Redesigning a nanobody against a DUF7508 domain protein

The target was a DUF7508 domain-containing protein from the TACK group of archaea, and the sequence used may represent a single domain of it.

Target sequence: MLNRDNTWSDWLDFNEETISKIPQSAGVYMMHASMKILFIGGSENIKKSIQEKEKEPCISKATRVRYMQTGSYEQVSEDLIKDYQDRHEGNIPQCMSVG

The binding site spanned a helical face, neighboring strands and loops near the target's N terminus and between the strands. The binder was a 126-residue nanobody, numbered sequentially here rather than by an antibody scheme.

Starting nanobody: QVQLVESGGGLVQAGGSLRLSCAASGRDSSIKSAGWFRQAQGKEREFVATIWLKYGIKYYTNSVKGRFTISRDDATNTVYLQMNSLKPEDTAIYYCAAGESGFFFLLDPGGTFNYWGQGTQVTVSS

A model of the two together, with the target as the first chain:
């Protein structure tokens, strides 16, 4: 029953302890530092995806992570990115541009 | 333009329940989110709950998790806040809000919402 309660987690510390508790499920997640969103992602396994992204130099600077379990992760992540762009002059989150 | 009208406030005993309604008049396809805020006497307005209308994705402030539920009825263009297990500290003026982003209320809730209702008083007596 993937979307019955469709609720975001709190902003959690972005560290190994937190990541170990993230469910191995489909969903979306985002990371920020100093209240600036750095990355928005969706995956069939958010725990694994977050573990891989943590290793990237840009994303490793994030201090907070939050996630939401959903089977609709592709559409939800696309719309989250679109909403970010609508509020940031068309720019995508800093760590989603390779550079 | 969108006008928001809250209803359902009132006086209730601790442990009781209330259901707030927020009816939107006018149609604006740019509206993506709705939410509830509250302001207790002498305090700043604080975030309570929000819903991303397209997906039904919700977020709640910590003090109401497990007690309050935000929902919507697309047929009547109405958003609800079901408030259960009410406590005296829930006493406040409750405001409905609507915004053009499903996302940014999570980082800057005060700046995310474009439309606001006039508020409805909720008083929880011990």
């Amino acid at each position: 029953m993937l979307n019955r309660d469709n609720t975001w987690s709190d902003w959690l510390d972005f560290n190994e302890e937190t990541i170990s508790k993230i469910p191995q499920s489909a969903g979306v997640y985002m990371m920020h530092a100093s209240m600036k969103i750095l990355f928005i992602g969706g995956s069939e396994n958010i725990k694994k995806s977050i573990q891989e992204k943590e290793k990237e130099p840009c994303i490793s600077k994030a201090t907070r992570v939050r996630y939401m379990q959903t089977g609709s992760y592709e559409q939800v992540s696309e719309d989250l990115i679109k909403d970010y762009q609508d509020r940031h002059e068309g720019n995508i989150p800093q760590c989603m541009s390779v550079g | 333009q969108v006008q928001l009208v809250e209803s359902g406030g009132g006086l209730v005993q601790a442990g009781g329940s209330l259901r707030l309604s927020c009816a939107a008049s006018g149609r604006d396809s740019s509206i993506k989110s709705a939410g509830w805020f509250r302001q207790a006497q002498g305090k700043e307005r604080e975030f309570v709950a929000t819903i991303w209308l397209k997906y039904g994705i919700k977020y709640y402030t910590n003090s109401v998790k497990g007690r309050f539920t935000i929902s919507r009825d697309d047929a009547t263009n109405t958003v609800y806040l079901q408030m259960n297990s009410l406590k005296p500290e829930d006493t406040a003026i409750y405001y409905c809000a609507a915004g053009e982003s499903g996302f940014f209320f999570l980082l800057d809730p005060g700046g995310t919402f474009n439309y606001w209702g006039q508020g409805t008083q909720v008083t929880v007596s011990s």

At the start, the nanobody's CDR2 loop lay against target Asn6 and Trp8 and the helical residues Gln75, Val76, Asp79 and Leu80. Its CDR3 loop reached target Asp83 and a largely nonpolar surface including Trp11, Met30, Met35 and Ile37. Every structure and binding effect described here was computed, not measured. Each variant was built on the best design so far, called the baseline, and compared with it.

1. Grafting Y55K+F104Y+L106I+L107V onto the starting design greatly loosened its predicted grip on the target. Binder Tyr55 had rested on target Gln75, Val76 and Asp79, hydrogen-bonding to Asp79 and the Gln75 backbone. In CDR3, Leu106 had met target Trp8 and Arg66, Leu107 had met target Trp11, Met35 and Ile37, and Phe104 had no stable partner. The variant could not be placed reliably, so its contacts offered no explanation, and it was dropped.

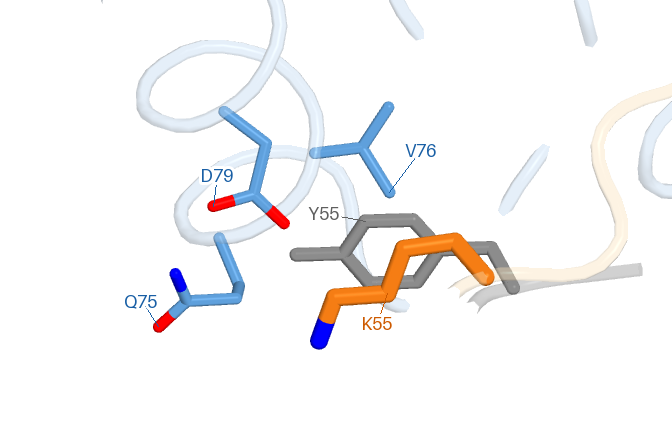
Y55K is shown beside target Gln75, Val76 and Asp79, with the old side chain gray, the new one orange and target residues blue. Throughout, dashed lines are the polar contacts of just the one model drawn; the text follows the consensus of the predictions, so the two can differ.

2. For Y59W+F104K+L106W+L107Y, the predicted call was worse. Binder Trp59 still lay against target Arg66 but lacked the tyrosine's hydrogen bond to it and its contact with Trp8. Binder Trp106 shifted to target Trp11, His32, Met35, Lys36 and Ile37, much of Leu107's former territory, while binder Tyr107 and Lys104 only grazed the surface. Binder Tyr60 also left target Thr7. These losses may have outweighed the new packing, and the baseline stood.

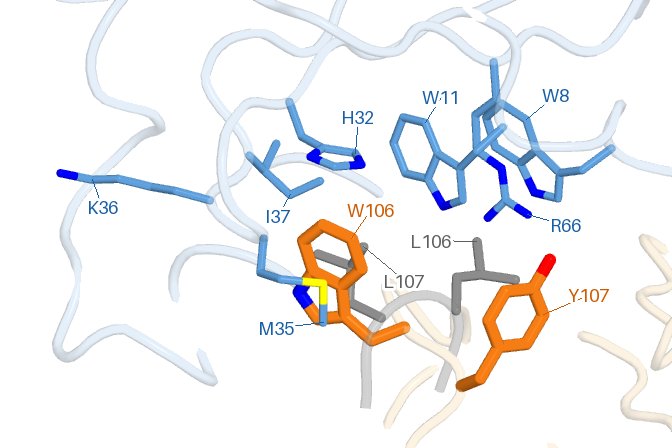
L106W+L107Y is shown with target Trp8, Trp11, His32, Met35, Lys36, Ile37 and Arg66.

3. Y59K+F103H+F104D+L107Y within the binding loops strongly disfavored predicted binding. Binder Phe103 had nestled against target Met30 and Leu80, and binder Tyr59 against target Trp8 and Arg66. Histidine is more polar than phenylalanine, and lysine would bring a positive charge near that arginine, so either could have been unsuitable. With no dependable model of the complex, these remained guesses, and the variant was set aside.

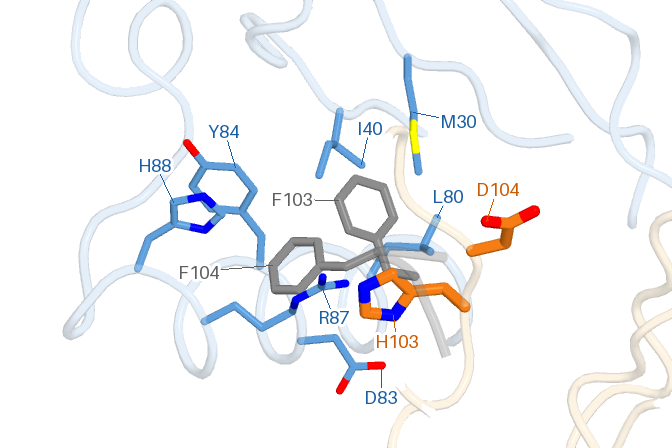
F103H+F104D is shown with target Met30, Ile40, Leu80, Asp83, Tyr84, Arg87 and His88.

4. Due to K58T+F104L+F105Q+L106P, the modelled interaction was reinforced. Binder Thr58 kept the backbone pairing with target Asn6 and Trp8 and added a hydrogen bond to Thr7. Threonine favors extended backbones, which may have suited this strand-like arrangement. In CDR3, Leu104 and Gln105 made glancing contacts where the phenylalanines had made no lasting ones, and Pro106 gave up the leucine's packing. Hydrogen bonds appeared from binder Tyr59, Ser101 and the Phe103 backbone to target Asp10, Arg87 and Arg66, respectively, although binder Ile57, Tyr59 and Tyr60 lost some packing. No substitution could be credited alone, and all four entered the baseline.

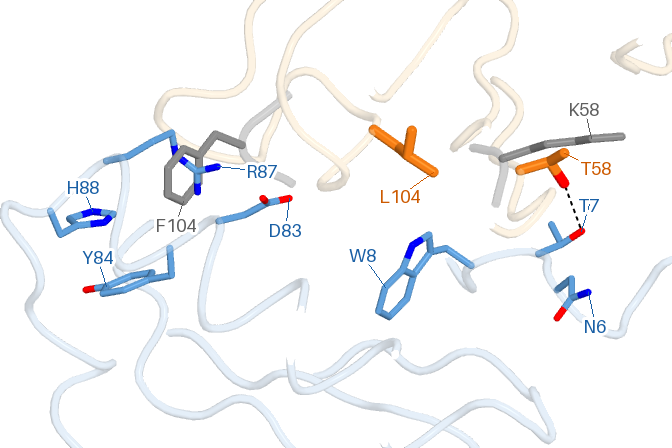
K58T+F104L is shown with target Asn6, Thr7, Trp8, Asp83, Tyr84, Arg87 and His88.

5. Adding W52S+Y55G+G102S+G111S to the new baseline sharply weakened its predicted hold. Binder Trp52 had covered target Val76, Asp79 and Leu80, with Tyr55 alongside it in CDR2. Removing both rings probably stripped away much of the packing on this helix. However, no trustworthy bound arrangement emerged, and the two glycine replacements could also have contributed. None of the substitutions was kept.

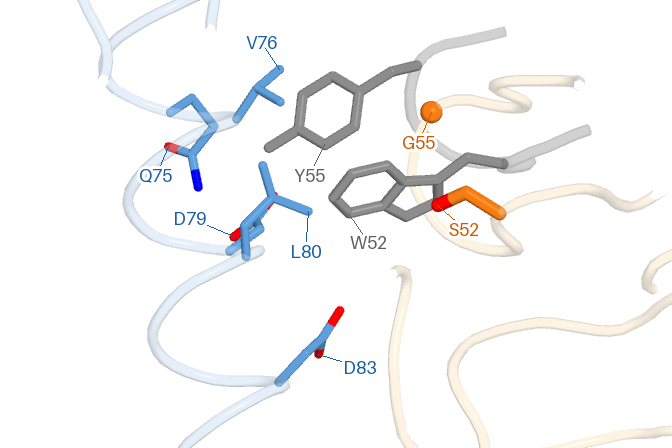
W52S+Y55G is shown with target Gln75, Val76, Asp79, Leu80 and Asp83.

6. For G102V alone, the computed verdict was far better. Binder Gly102 had offered only a backbone hydrogen bond to target Asp83, whereas valine kept that bond and pressed a side chain against the same residue. Binder Ser101 also bonded to target Asp83 and binder Ile57 regained target Trp8, although binder Phe103 lost its contacts with target Arg66 and Leu80. Valine plausibly filled unused space while restraining a flexible loop, lowering the cost of ordering it for binding. It was carried forward.

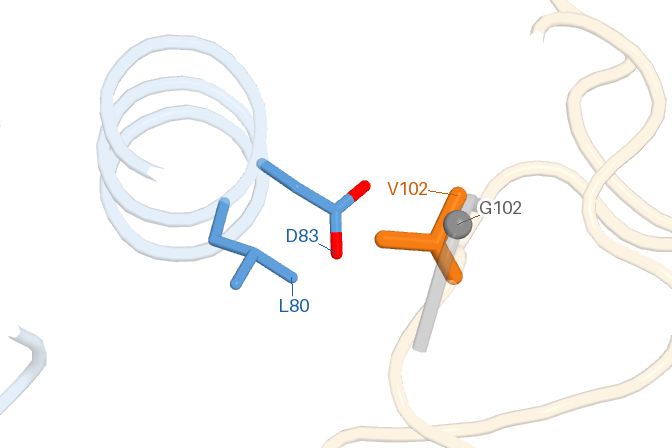
G102V is shown with target Leu80 and Asp83.

7. Y55Q within CDR2 heavily disfavored binding in the prediction. Binder Gln55 still touched target Val76 and hydrogen-bonded to Asp79, but lost the packing against Gln75 and Asp79 and the bond to the Gln75 backbone. This isolated substitution suggested that a polar link to the aspartate was insufficient without tyrosine's broad ring and reach. Tyrosine stayed.

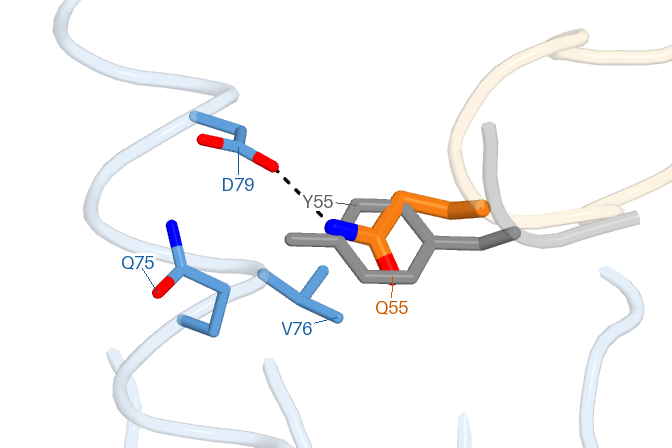
Y55Q is shown with target Gln75, Val76 and Asp79.

8. With Y59F+F103L, the predicted interaction was essentially undisturbed. Binder Phe59 held on to target Trp8 but lost the packing and hydrogen bond with Asp10. Binder Leu103 retained target Met30, Ile37 and Tyr84, exchanging Ile40 and Arg87 for Asp83. Unless opposing effects cancelled, neither the hydroxyl at binder position 59 nor the ring at 103 was essential. The baseline was left as it was.

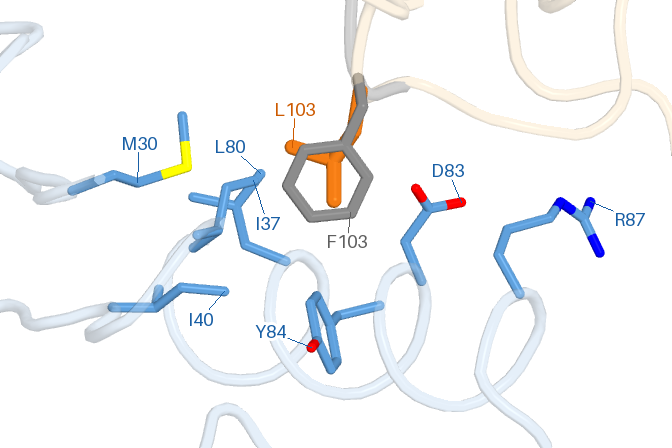
F103L is shown with target Met30, Ile37, Ile40, Leu80, Asp83, Tyr84 and Arg87.

9. Grafting Y55R onto the baseline loosened its modelled grip. Binder Arg55 formed a salt bridge with target Asp79 and lay against Gln75, but lost the packing on Val76 and Asp79 and the bond to the Gln75 backbone. Pairing opposite charges requires displacing water from both, and here it apparently did not repay the loss of tyrosine's fit. Arginine was not adopted.

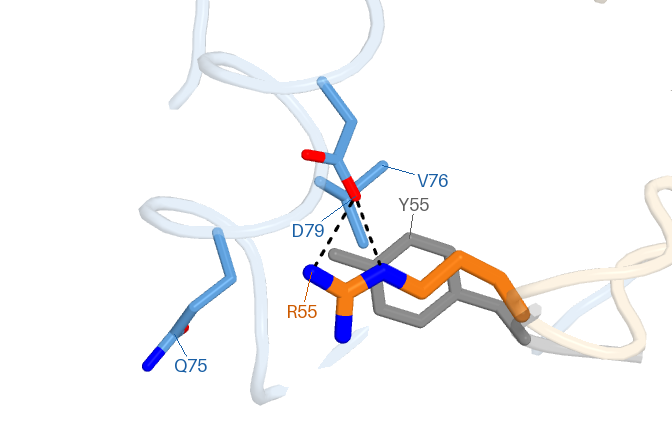
Y55R is shown with target Gln75, Val76 and Asp79.

10. For G110I, the predicted call was no real difference. Neither glycine nor isoleucine at this CDR3 position engaged the target consistently, so the added hydrophobic surface seemingly had nothing to cover. Binder Phe103 recovered its contact with target Leu80 without evident benefit, and the baseline kept its glycine.

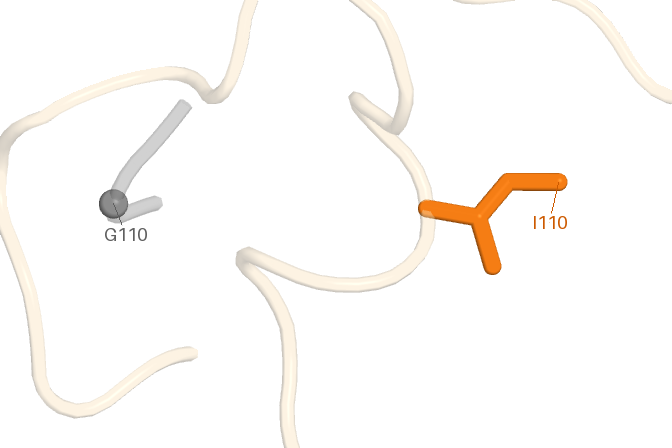
G110I is shown with the old binder laid onto the new pose and no target residue near enough to draw.

11. Y55K+E100D+L107S+G111A within the binding loops was predicted to disfavor binding greatly. Binder Lys55 touched target Val76 and formed a salt bridge with Asp79, but abandoned Gln75, and binder Ile57 lost target Trp8. The CDR3 changes looked modest: Asp100 brushed target Asp83 as glutamate had, Ser107 sat more firmly on target Met35, and Ala111 lost a faint contact with target Arg87. The earlier single substitutions made the missing tyrosine the likeliest cause, though it was not isolated here. The variant was discarded.

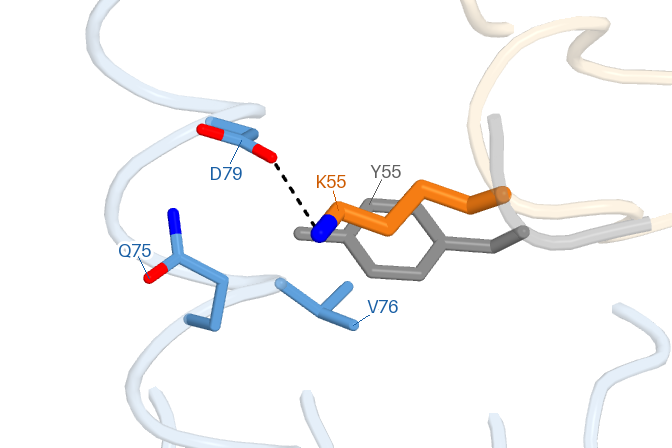
Y55K is shown with target Gln75, Val76 and Asp79.

12. After G56S, the computed interaction remained about the same. Like the glycine before it, binder Ser56 only skimmed target Asn6. Despite lying between two well-engaged CDR2 residues, this position appeared to accept a small side chain without gaining from it. The baseline did not change.

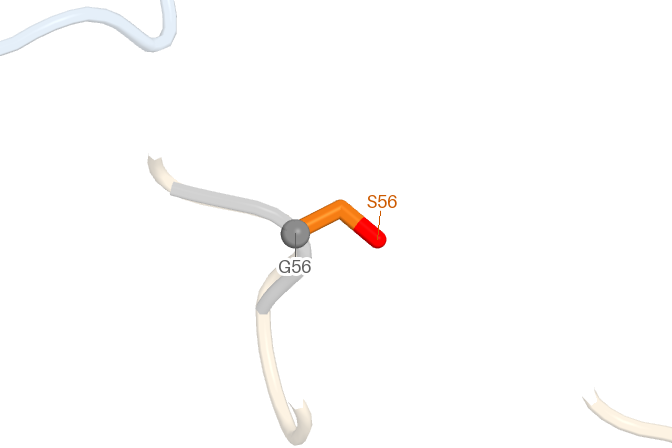
G56S is shown with no target residue close enough to draw.

13. Introducing S101Y+P109M left the baseline's predicted grip roughly unchanged. Binder Ser101 had hydrogen-bonded to target Asp83 and touched Arg87, whereas tyrosine gave up the bond and spread across Asp83, Asp86 and Arg87. Broader packing may have offset the lost bond. Binder position 109 had no persistent contact before or after, and neither substitution was retained.

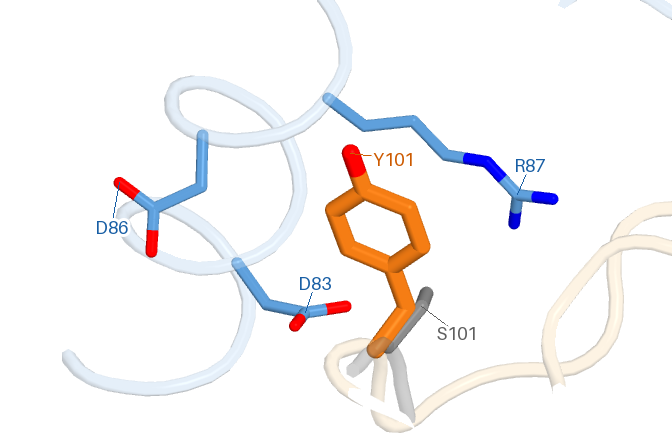
S101Y is shown with target Asp83, Asp86 and Arg87.

14. For Y55R+L107S, the modelled verdict was worse. This time binder Arg55 hydrogen-bonded to target Gln75 as well as touching it and pairing with Asp79, yet it still left Val76 uncovered. Binder Ser107 lost the leucine's marginal contact with target Met35, while binder Phe103 regained target Leu80. The outcome resembled that of Y55R alone, suggesting that replacing tyrosine was again the main cost. The baseline was kept.

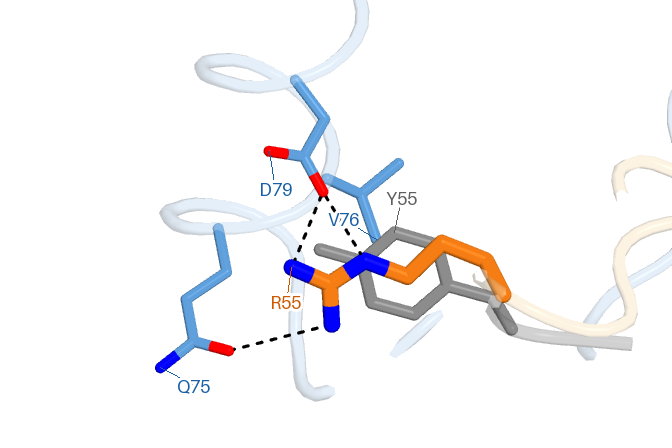
Y55R is shown beside target Gln75, Val76 and Asp79.

15. P106F+L107F within CDR3 favored predicted binding. Both old residues had merely brushed target Met35. Binder Phe106 now settled against target Trp11, His32, Met35 and Ile37, binder Phe107 leaned on target Met35, and binder Phe103 returned to target Leu80. Burying this largely nonpolar patch under aromatic rings was a plausible source of the gain, though neither substitution was tested alone. Tryptophan at binder position 106 had reached the same patch in the poorer variant 2, so ring size or the accompanying residues probably mattered too. Both phenylalanines joined the baseline.

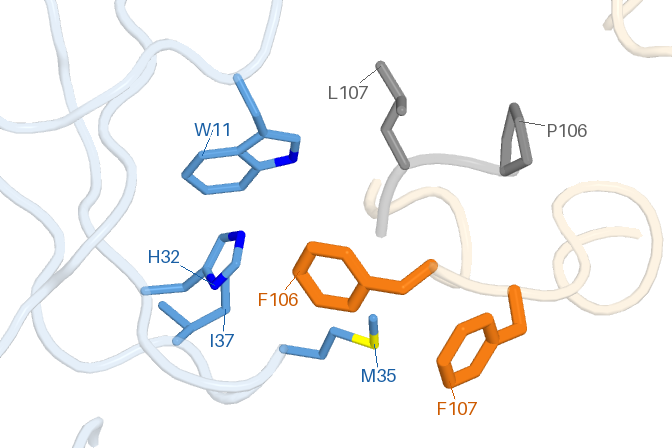
P106F+L107F is shown with target Trp11, His32, Met35 and Ile37, with the old binder laid onto the new pose.

16. Due to W52I+F103Y, the predicted interaction was severely undermined. Binder Trp52 had covered target Val76, Asp79 and Leu80, and binder Phe103 had sat among target Met30, Leu80, Asp83 and Tyr84. Isoleucine offers less surface than tryptophan, and tyrosine's hydroxyl may have been hard to accommodate. The complex was too uncertain to distinguish these possibilities, and the variant was dropped.

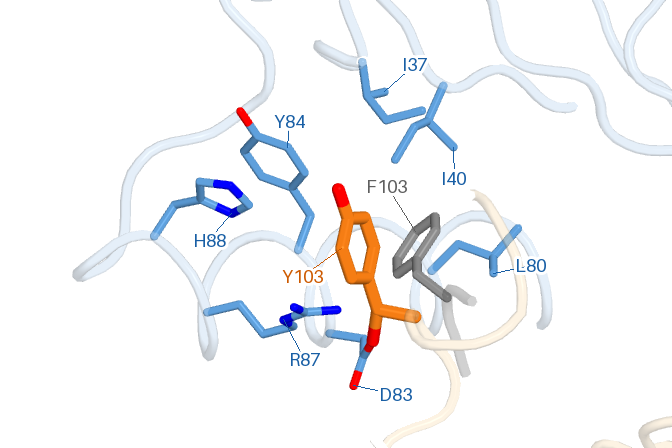
F103Y is shown with target Ile37, Ile40, Leu80, Asp83, Tyr84, Arg87 and His88.

The best design overall was variant 15, which differed from the start by K58T+G102V+F104L+F105Q+L106F+L107F. It was predicted to bind far better than the starting nanobody, and its interface was modelled with confidence.

Final nanobody: QVQLVESGGGLVQAGGSLRLSCAASGRDSSIKSAGWFRQAQGKEREFVATIWLKYGITYYTNSVKGRFTISRDDATNTVYLQMNSLKPEDTAIYYCAAGESVFLQFFDPGGTFNYWGQGTQVTVSS

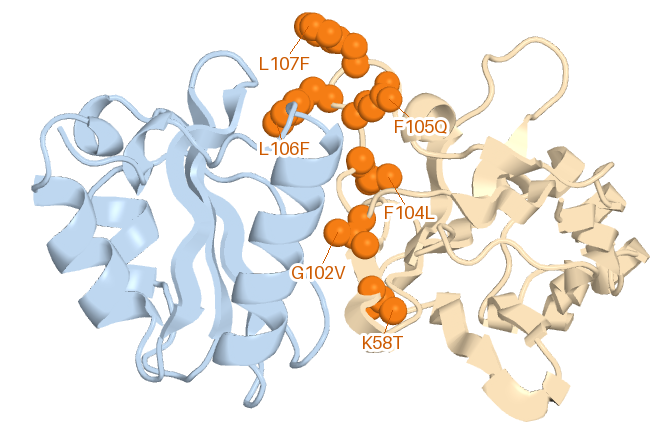
The whole final complex is shown with the target pale blue, the binder pale orange and the side chains that differ from the start as orange spheres.

Against the target helix around Val76 and Asp79, the predictions favored the large aromatic side chains of binder Trp52 and Tyr55. The evidence was firmest for Tyr55, since Trp52 was only replaced in combinations. Along the target's N-terminal loop, the preferred design used nonpolar Ile57, backbone pairing and a hydroxyl at Thr58, and a ring at position 59. Binder Lys32, Lys54 and Lys65 formed salt bridges with target aspartates, but were never varied.

In CDR3, the predictions favored valine at 102 against target Asp83, the clearest gain from a single substitution. They also favored a nonpolar residue at 103, either phenylalanine or apparently leucine, and phenylalanines together at 106 and 107 over the patch around target Met35. The substitutions tried at binder positions 56, 101, 109 and 110 made little difference. The predictions argued against trading Tyr55 for a flexible polar or charged residue, even to gain a salt bridge, and more tentatively against shrinking Trp52 or putting a polar group at binder position 103.